# Nanobody changes at the strand and helix face of ribosomal protein eL20

The nanobody covered a face of eL20, a large ribosomal subunit protein from Methanomethylophilaceae, where an exposed strand runs beside a helix and nearby loops. Its CDR2 lay along the strand, while CDR3 reached the end of the helix. All structures and outcomes here were computed, and none was measured in an experiment.

Target sequence: MKAFRITGTYANPRKRQDFSIEMSGIDEVAVREKALSTLGSKHKLKRREIEIESIVEVPRDQVQSHVVQYEIGE

Starting nanobody: QVQLQESGGGLVQAGDSLRLSCAASGRTDSDWSFGWFRQAPGKEREFVAGIVTLYALTHYADFVKGRFTISRDNVKNTVYLQMNSLKPEDTAVYYCAARRGTDIADEEGEFAYWGQGTQVTVSS

The predicted pose of the binder on its target:
Amino acid sequence: MKAFRITGTYANPRKRQDFSIEMSGIDEVAVREKALSTLGSKHKLKRREIEIESIVEVPRDQVQSHVVQYEIGE
Amino acid sequence: QVQLQESGGGLVQAGDSLRLSCAASGRTDSDWSFGWFRQAPGKEREFVAGIVTLYALTHYADFVKGRFTISRDNVKNTVYLQMNSLKPEDTAVYYCAARRGTDIADEEGEFAYWGQGTQVTVSS
């Protein structure tokens, strides 16, 4: 289980805003789908509103989210 | 329930960097969100950057253009705004704000808790 940082933009009614989110997963493909689902269920963004621009693995010591830290085994 | 205290403001020159801190007291676990807003004289308070604690989701107003970075120290329960490449138009009182919830929020009325603000002045 690895930590990733997903960066992109989302549509706010009249403007696009930059976002970054941490996500645990096995690889980039799994993390992309998990991030889209999480943005929808936890943050109420729809998939059509989201453009993912990069997905980068994050070293364990640079993870900020407690949930992600727990999921990757600290 | 939550009290917020900003610090780190000051007088700097254009091109300088400055880091603002917002110490949060009270319980701010994973379903809390924080934001930085700013208000220049004679203008409305405007959103700068936000962070949702759950997955460290960060988001920024368009004018930031990569110059500012919001972050949070889970241990210290402190939110930061790293401001780089400062411009005179960044001169404002900067406010830390907090809300409960994980929805993305970027409007003043969506935040329930506010600090008293810290002045940032950027001279040319």
């Amino acid at each position: 289980m690895k930590a990733f940082r997903i960066t992109g933009t989302y549509a706010n009614p009249r403007k696009r805003q930059d976002f970054s989110i941490e996500m645990s997963g096995i690889d980039e493909v799994a993390v992309r789908e998990k991030a889209l689902s999480t943005l929808g269920s936890k943050h109420k963004l729809k998939r059509r509103e989201i453009e993912i621009e990069s997905i980068v693995e994050v070293p364990r010591d640079q993870v900020q989210s407690h949930v992600v830290q727990y999921e990757i085994g600290e | 329930q939550v009290q917020l205290q900003e610090s780190g403001g000051g007088l700097v020159q254009a091109g300088d960097s400055l880091r603002l801190s917002c110490a949060a007291s009270g319980r701010t676990d994973s379903d809390w969100s924080f934001g930085w807003f700013r208000q220049a004289p004679g203008k409305e308070r405007e959103f700068v950057a936000g962070i949702v604690t759950l997955y460290a989701l960060t988001h920024y107003a368009d004018f930031v253009k990569g110059r500012f970075t919001i972050s949070r120290d889970n241990v210290k329960n402190t939110v930061y705004l790293q401001m780089n490449s400062l411009k005179p138009e960044d001169t404002a009182v900067y406010y830390c704000a907090a809300r409960r919830g994980t929805d993305i929020a970027d409007e003043e009325g969506e935040f329930a808790y506010w600090g008293q603000g810290t002045q940032v002045t950027v001279s040319s």

Positions are numbered sequentially along each chain, without an antibody numbering scheme, and changes always refer to the nanobody. Each mutant was built on the best design so far and compared with it.

## 1. Positions 56 and 58

Changing A to W at position 56 and T to K at position 58 strengthened predicted binding, and both were kept. In CDR2, alanine had touched only target E22, whereas tryptophan also reached Q64 and S65. K58 preserved the backbone hydrogen bond to target S20. Broader packing may have helped, though neither change was tested alone.

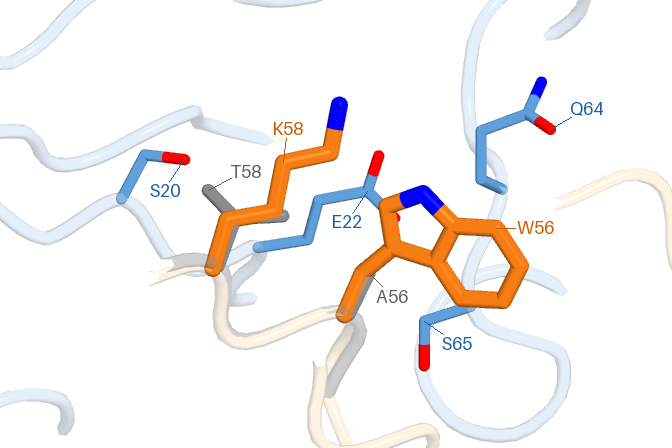
A to W at 56 and T to K at 58 near target S20, E22, Q64 and S65, with old side chains gray, new ones orange and target residues blue. These views use one predicted model apiece and draw its polar contacts as dashes; only those that persist from model to model count as bonds in the text.

## 2. Position 57

With L to W at position 57, predicted binding was far weaker. Leucine had nestled against target F19, I21, L39 and H43, a largely hydrophobic pocket. The mutant could not be placed reliably, suggesting that tryptophan was too bulky.

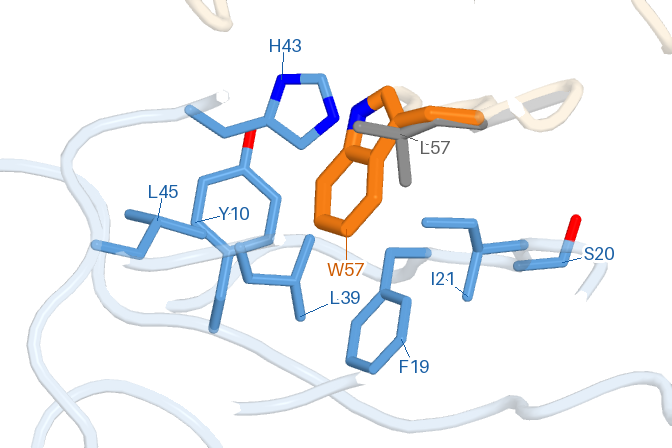
L to W at 57, with target F19, I21, L39 and H43.

## 3. Positions 53 and 57

T to I at position 53 with L to F at position 57 weakened predicted binding. Threonine had made no lasting contact, and isoleucine only grazed target S65. Phenylalanine retained target F19, I21 and L39, but it and the nanobody's V52 and L54 no longer touched H43, a possible cost.

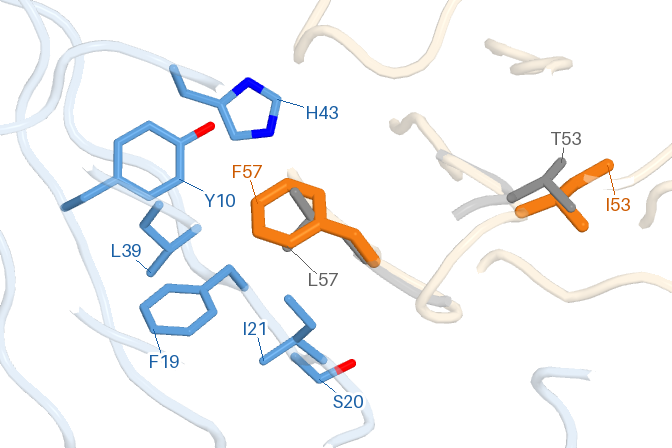
T to I at 53 and L to F at 57, with target F19, I21, L39 and H43.

## 4. Positions 104 and 106

Predicted binding became much weaker after I to S at position 104 and D to E at position 106, both in CDR3. Isoleucine had covered target Y10 and L45, while aspartate had bonded to N12, Q17 and K15. No dependable pose remained, and either lost packing or the longer acid could have been responsible.

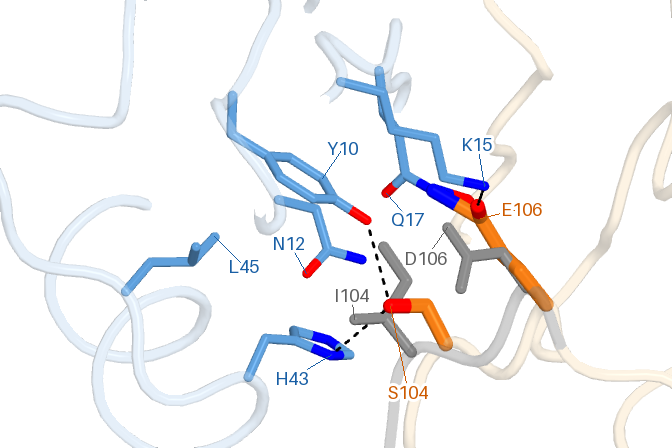
I to S at 104 and D to E at 106, with target Y10, K15, Q17 and L45.

## 5. Positions 58 and 102

The mutant with K to N at position 58 and T to Y at position 102 had weaker predicted binding. The backbone bond to target S20 survived, but tyrosine lacked threonine's hydrogen bond to the backbone of target K42. The nanobody's L57 also lost contact with target F19 and L39.

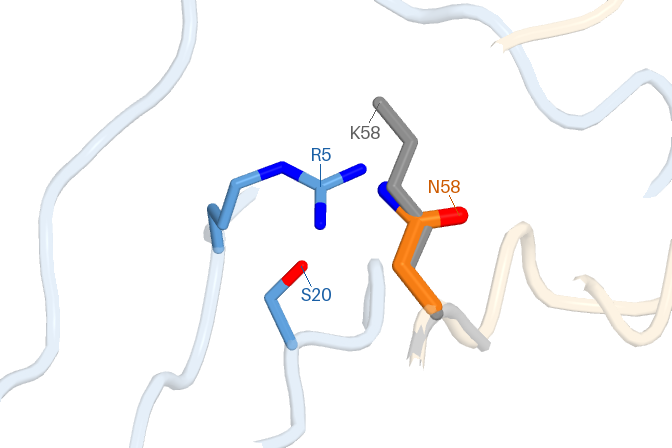
K to N at 58, with target R5 and S20.

## 6. Positions 53 and 104

T to I at position 53 and I to R at position 104 gave stronger predicted binding, and both were carried forward. Arginine kept isoleucine's packing on target Y10 and L45, added packing and hydrogen bonding at H43, and bonded to N12. Framework residue D62 also paired with the backbone of target R16. I53 merely brushed target S65, so arginine seemed the likelier contributor.

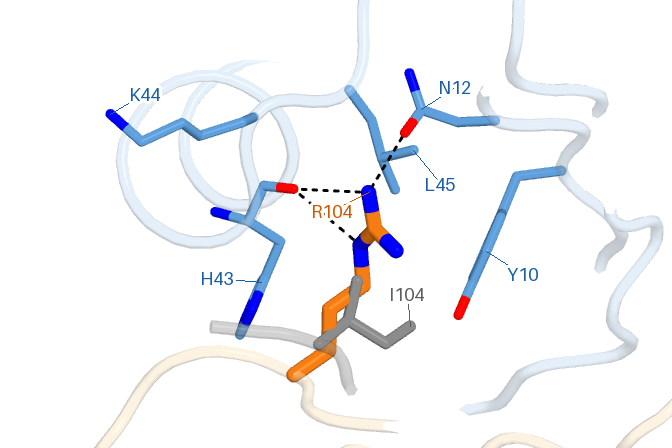
I to R at 104, with target Y10, N12, H43 and L45.

## 7. Positions 54 and 57

Combining L to D at position 54 with L to F at position 57 made predicted binding far weaker. Aspartate gave up leucine's packing on target K42, although phenylalanine added Y10 and L39. The nanobody shifted, losing its backbone bond to target S20 and the contacts of its Y55 with target V67 and V68.

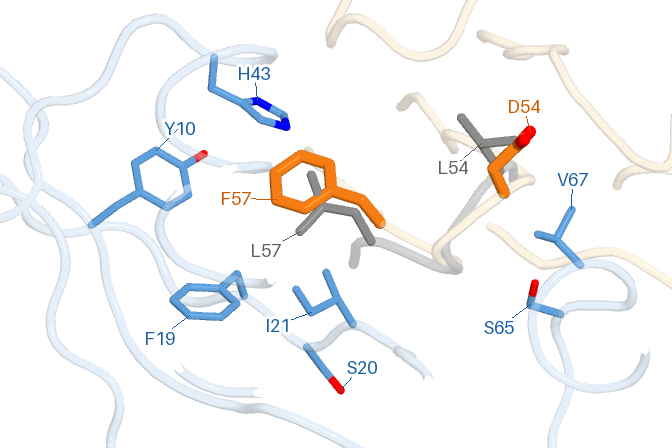
L to D at 54 and L to F at 57, with target F19, I21, S65 and V67.

## 8. Positions 55 and 103

Y to F at position 55 and D to E at position 103 sharply weakened predicted binding. Tyrosine had lain among target I21, M23, T38, K42, V67 and V68, while aspartate only skimmed K42 and H43. With no reliable pose, any role for the missing hydroxyl remained speculative.

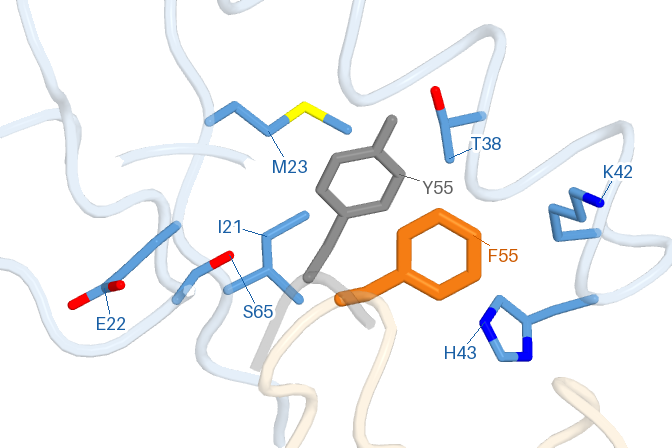
Y to F at 55, with target I21, M23, T38 and K42.

## 9. Position 57

On its own, L to F at position 57 made predicted binding stronger and joined the best design so far. The ring kept leucine's contacts with target F19, I21 and H43 and added Y10 and L39, apparently filling the pocket better. This implicated D54 in mutant 7. Mutant 3 had differed only in having isoleucine at 104, so the benefit seemed to depend on R104.

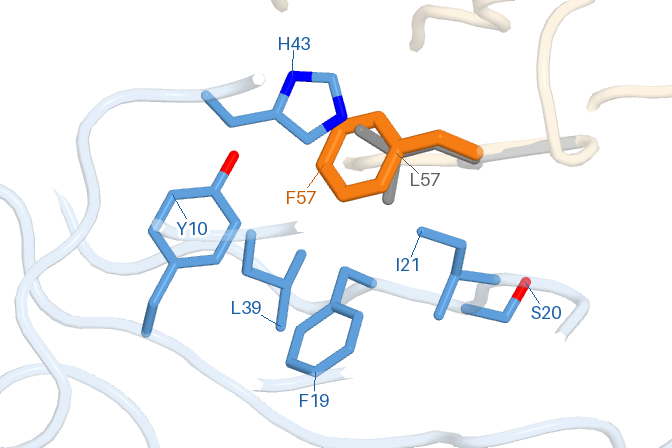
L to F at 57, with target Y10, F19, I21, L39 and H43.

## 10. Position 57

F to Q at position 57 left predicted binding far weaker. No trustworthy pose emerged, probably because a flexible polar amide could not replace a ring packed against target Y10, F19, I21, L39 and H43.

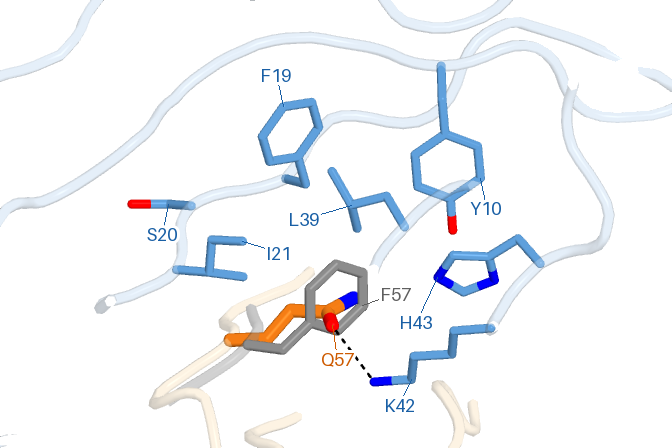
F to Q at 57, with target Y10, F19, I21 and L39.

## 11. Positions 57 and 106

Much weaker predicted binding followed F to Y at position 57 and D to S at position 106. Tyrosine may have forced a hydroxyl into the hydrophobic pocket, and serine lacked the charge for aspartate's salt bridge to target K15. The pose was uncertain, leaving both explanations open.

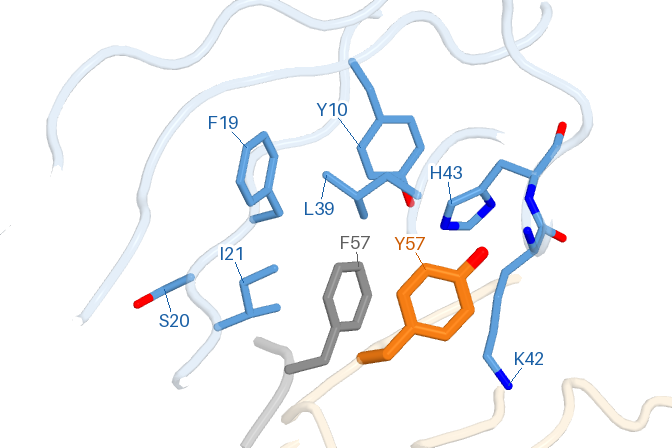
F to Y at 57, with target F19, I21, L39 and H43.

## 12. Positions 58 and 104

After K to T at position 58 and R to L at position 104, predicted binding was far weaker. Threonine maintained the backbone bond to target S20. Leucine still touched target Y10 and H43 but lost arginine's contact with L45 and its hydrogen bonds to H43.

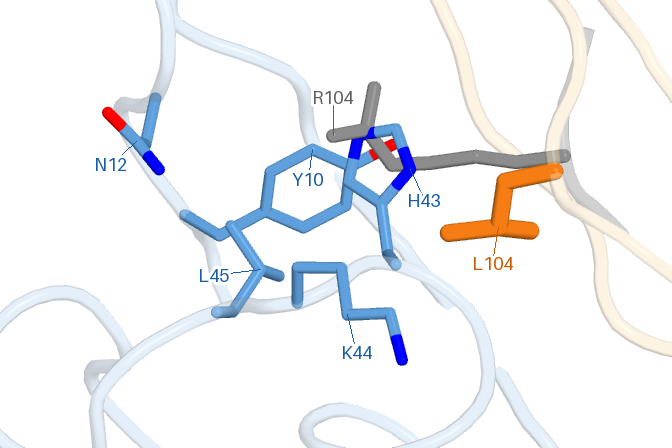
R to L at 104, with target Y10, H43 and L45.

## 13. Positions 54 and 55

L to I at position 54 with Y to F at position 55 greatly weakened predicted binding. Isoleucine met target S65 and V67 instead of K42. Phenylalanine held target I21 and E22 and touched K42, but lost M23, T38, V67 and V68. CDR3's salt bridges to target K15 disappeared too.

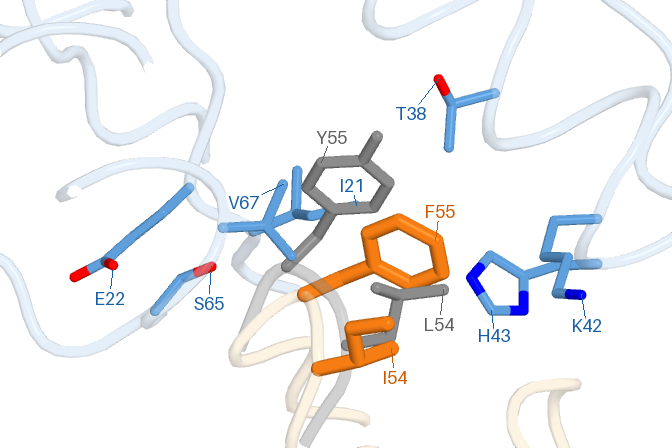
L to I at 54 and Y to F at 55, with target I21, T38, K42 and V67.

## 14. Positions 56 and 57

Predicted binding was weaker with W to V at position 56 and F to M at position 57. Valine reached the same target residues as tryptophan, but methionine kept only target I21 and H43. Losing the ring's contacts with Y10, F19 and L39 was the more visible cost.

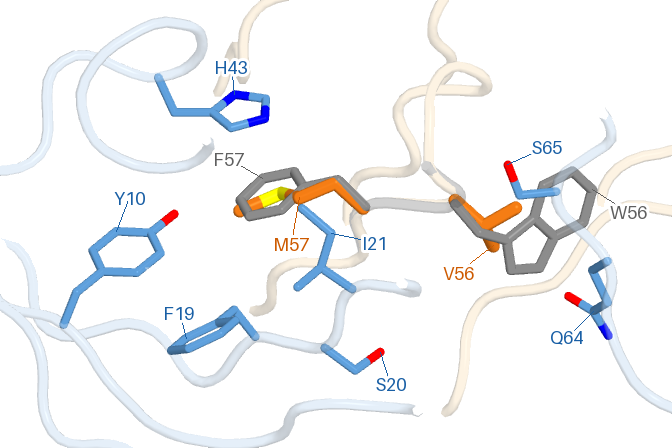
W to V at 56 and F to M at 57, with target F19, I21, Q64 and S65.

## 15. Positions 55 and 102

Y to M at position 55 and T to I at position 102 produced much weaker predicted binding. Position 102 stayed at the fringe of the interface. Methionine kept the backbone bond to target E22 but traded tyrosine's broad packing for a contact with H43, the likelier cause.

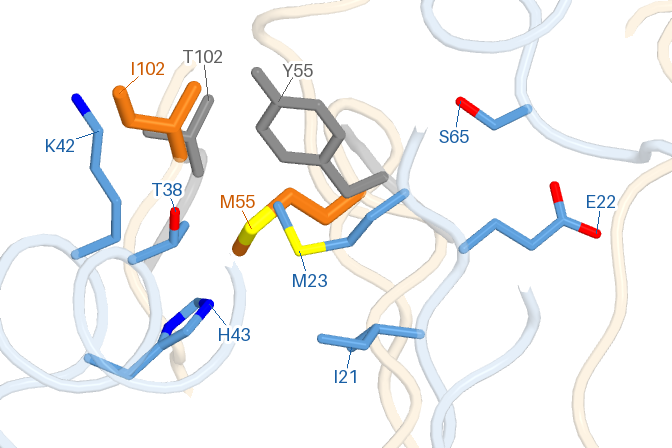
Y to M at 55 and T to I at 102, with target I21, M23, T38 and H43.

## 16. Positions 54 and 59

Changing L to N at position 54 and H to D at position 59 left predicted binding far weaker. Aspartate retained histidine's hydrogen bonds to target Y10 and Q17 and added packing. Asparagine bonded to target S65 through its backbone but left K42, as the other replacements for leucine had.

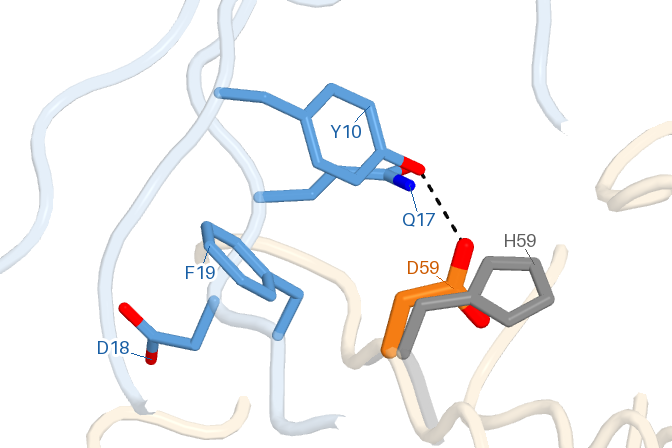
H to D at 59, with target Y10, Q17 and F19.

## 17. Position 52

V to A at position 52 weakened predicted binding. Both side chains only grazed target H43, so direct contacts explained little. Valine may have supported the shape of CDR2.

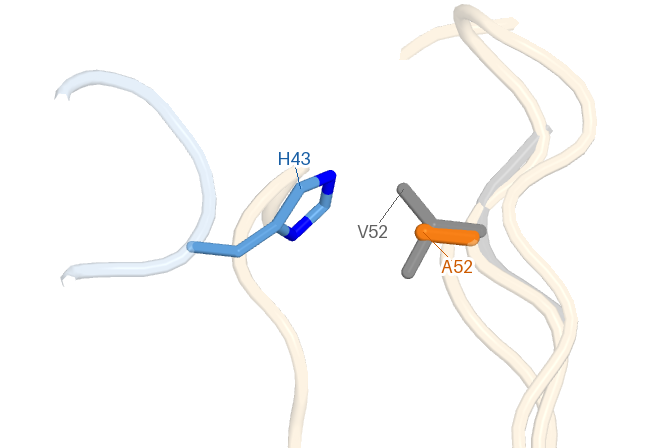
V to A at 52, with target H43.

## 18. Positions 103 and 107

D to T at position 103 and E to R at position 107 left predicted binding about the same, and neither was kept. Threonine gained a hydrogen bond to the backbone of target K42, while the salt bridges from the nanobody's 106 and 107 to target K15 vanished. These effects may have cancelled, or both been small.

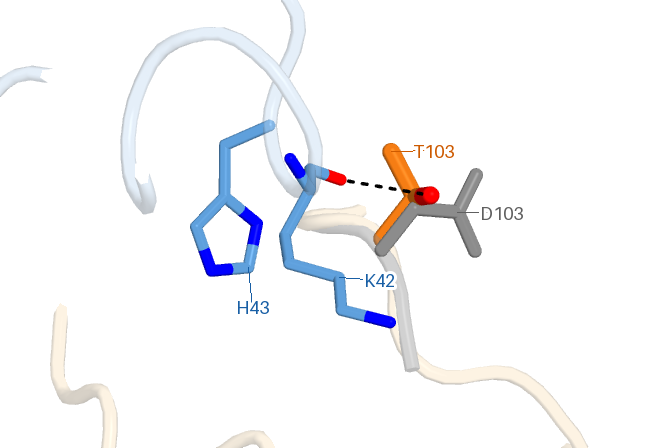
D to T at 103, with target K42 and H43.

## 19. Position 104

R to L at position 104, made alone, gave far weaker predicted binding. Leucine touched only target Y10, losing arginine's contacts with H43 and L45. This change could thus account for mutant 12, and arginine's reach and hydrogen bonding appeared to matter.

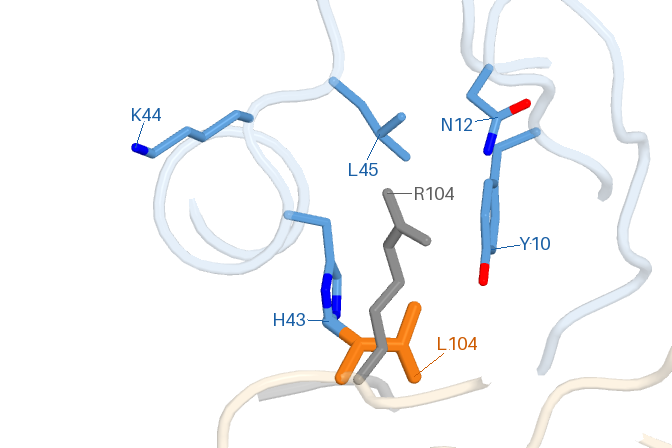
R to L at 104, with target Y10, H43 and L45.

## What the target favored

Mutant 9 was the best overall, carrying I53, W56, F57, K58 and R104. Its predicted binding was far stronger than the starting nanobody's, and its interface was modelled with confidence.

Final nanobody: QVQLQESGGGLVQAGDSLRLSCAASGRTDSDWSFGWFRQAPGKEREFVAGIVILYWFKHYADFVKGRFTISRDNVKNTVYLQMNSLKPEDTAVYYCAARRGTDRADEEGEFAYWGQGTQVTVSS

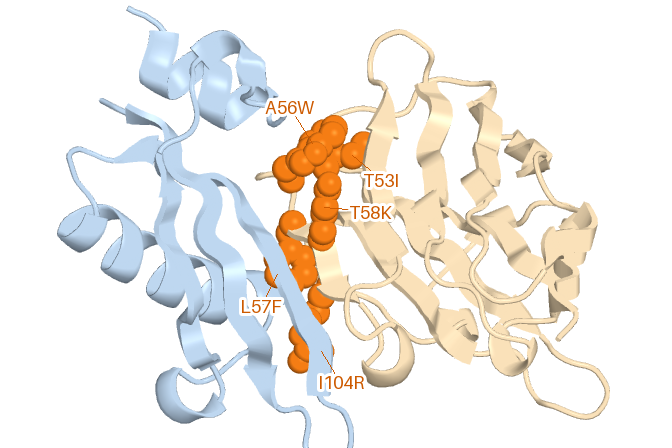
The whole final complex, with the target pale blue, the nanobody pale orange and side chains that differ from the start as orange spheres.

The predictions favored backbone pairing of nanobody positions 55, 58, 60 and 62 with target E22, S20, D18 and R16. Beside that strand, they favored phenylalanine at 57 in the pocket around target F19, I21 and L39, together with arginine at 104 against target Y10, H43 and L45. Support for tyrosine at 55, leucine at 54, tryptophan at 56, histidine at 59 and aspartate at 106 came only from paired changes, and the salt bridges to target K15 did not appear essential.

The predictions argued against oversized or polar side chains at 57, leucine at 104 and alanine at 52. More tentatively, they disfavored replacing L54 or giving up Y55's broad packing on target M23, T38, V67 and V68.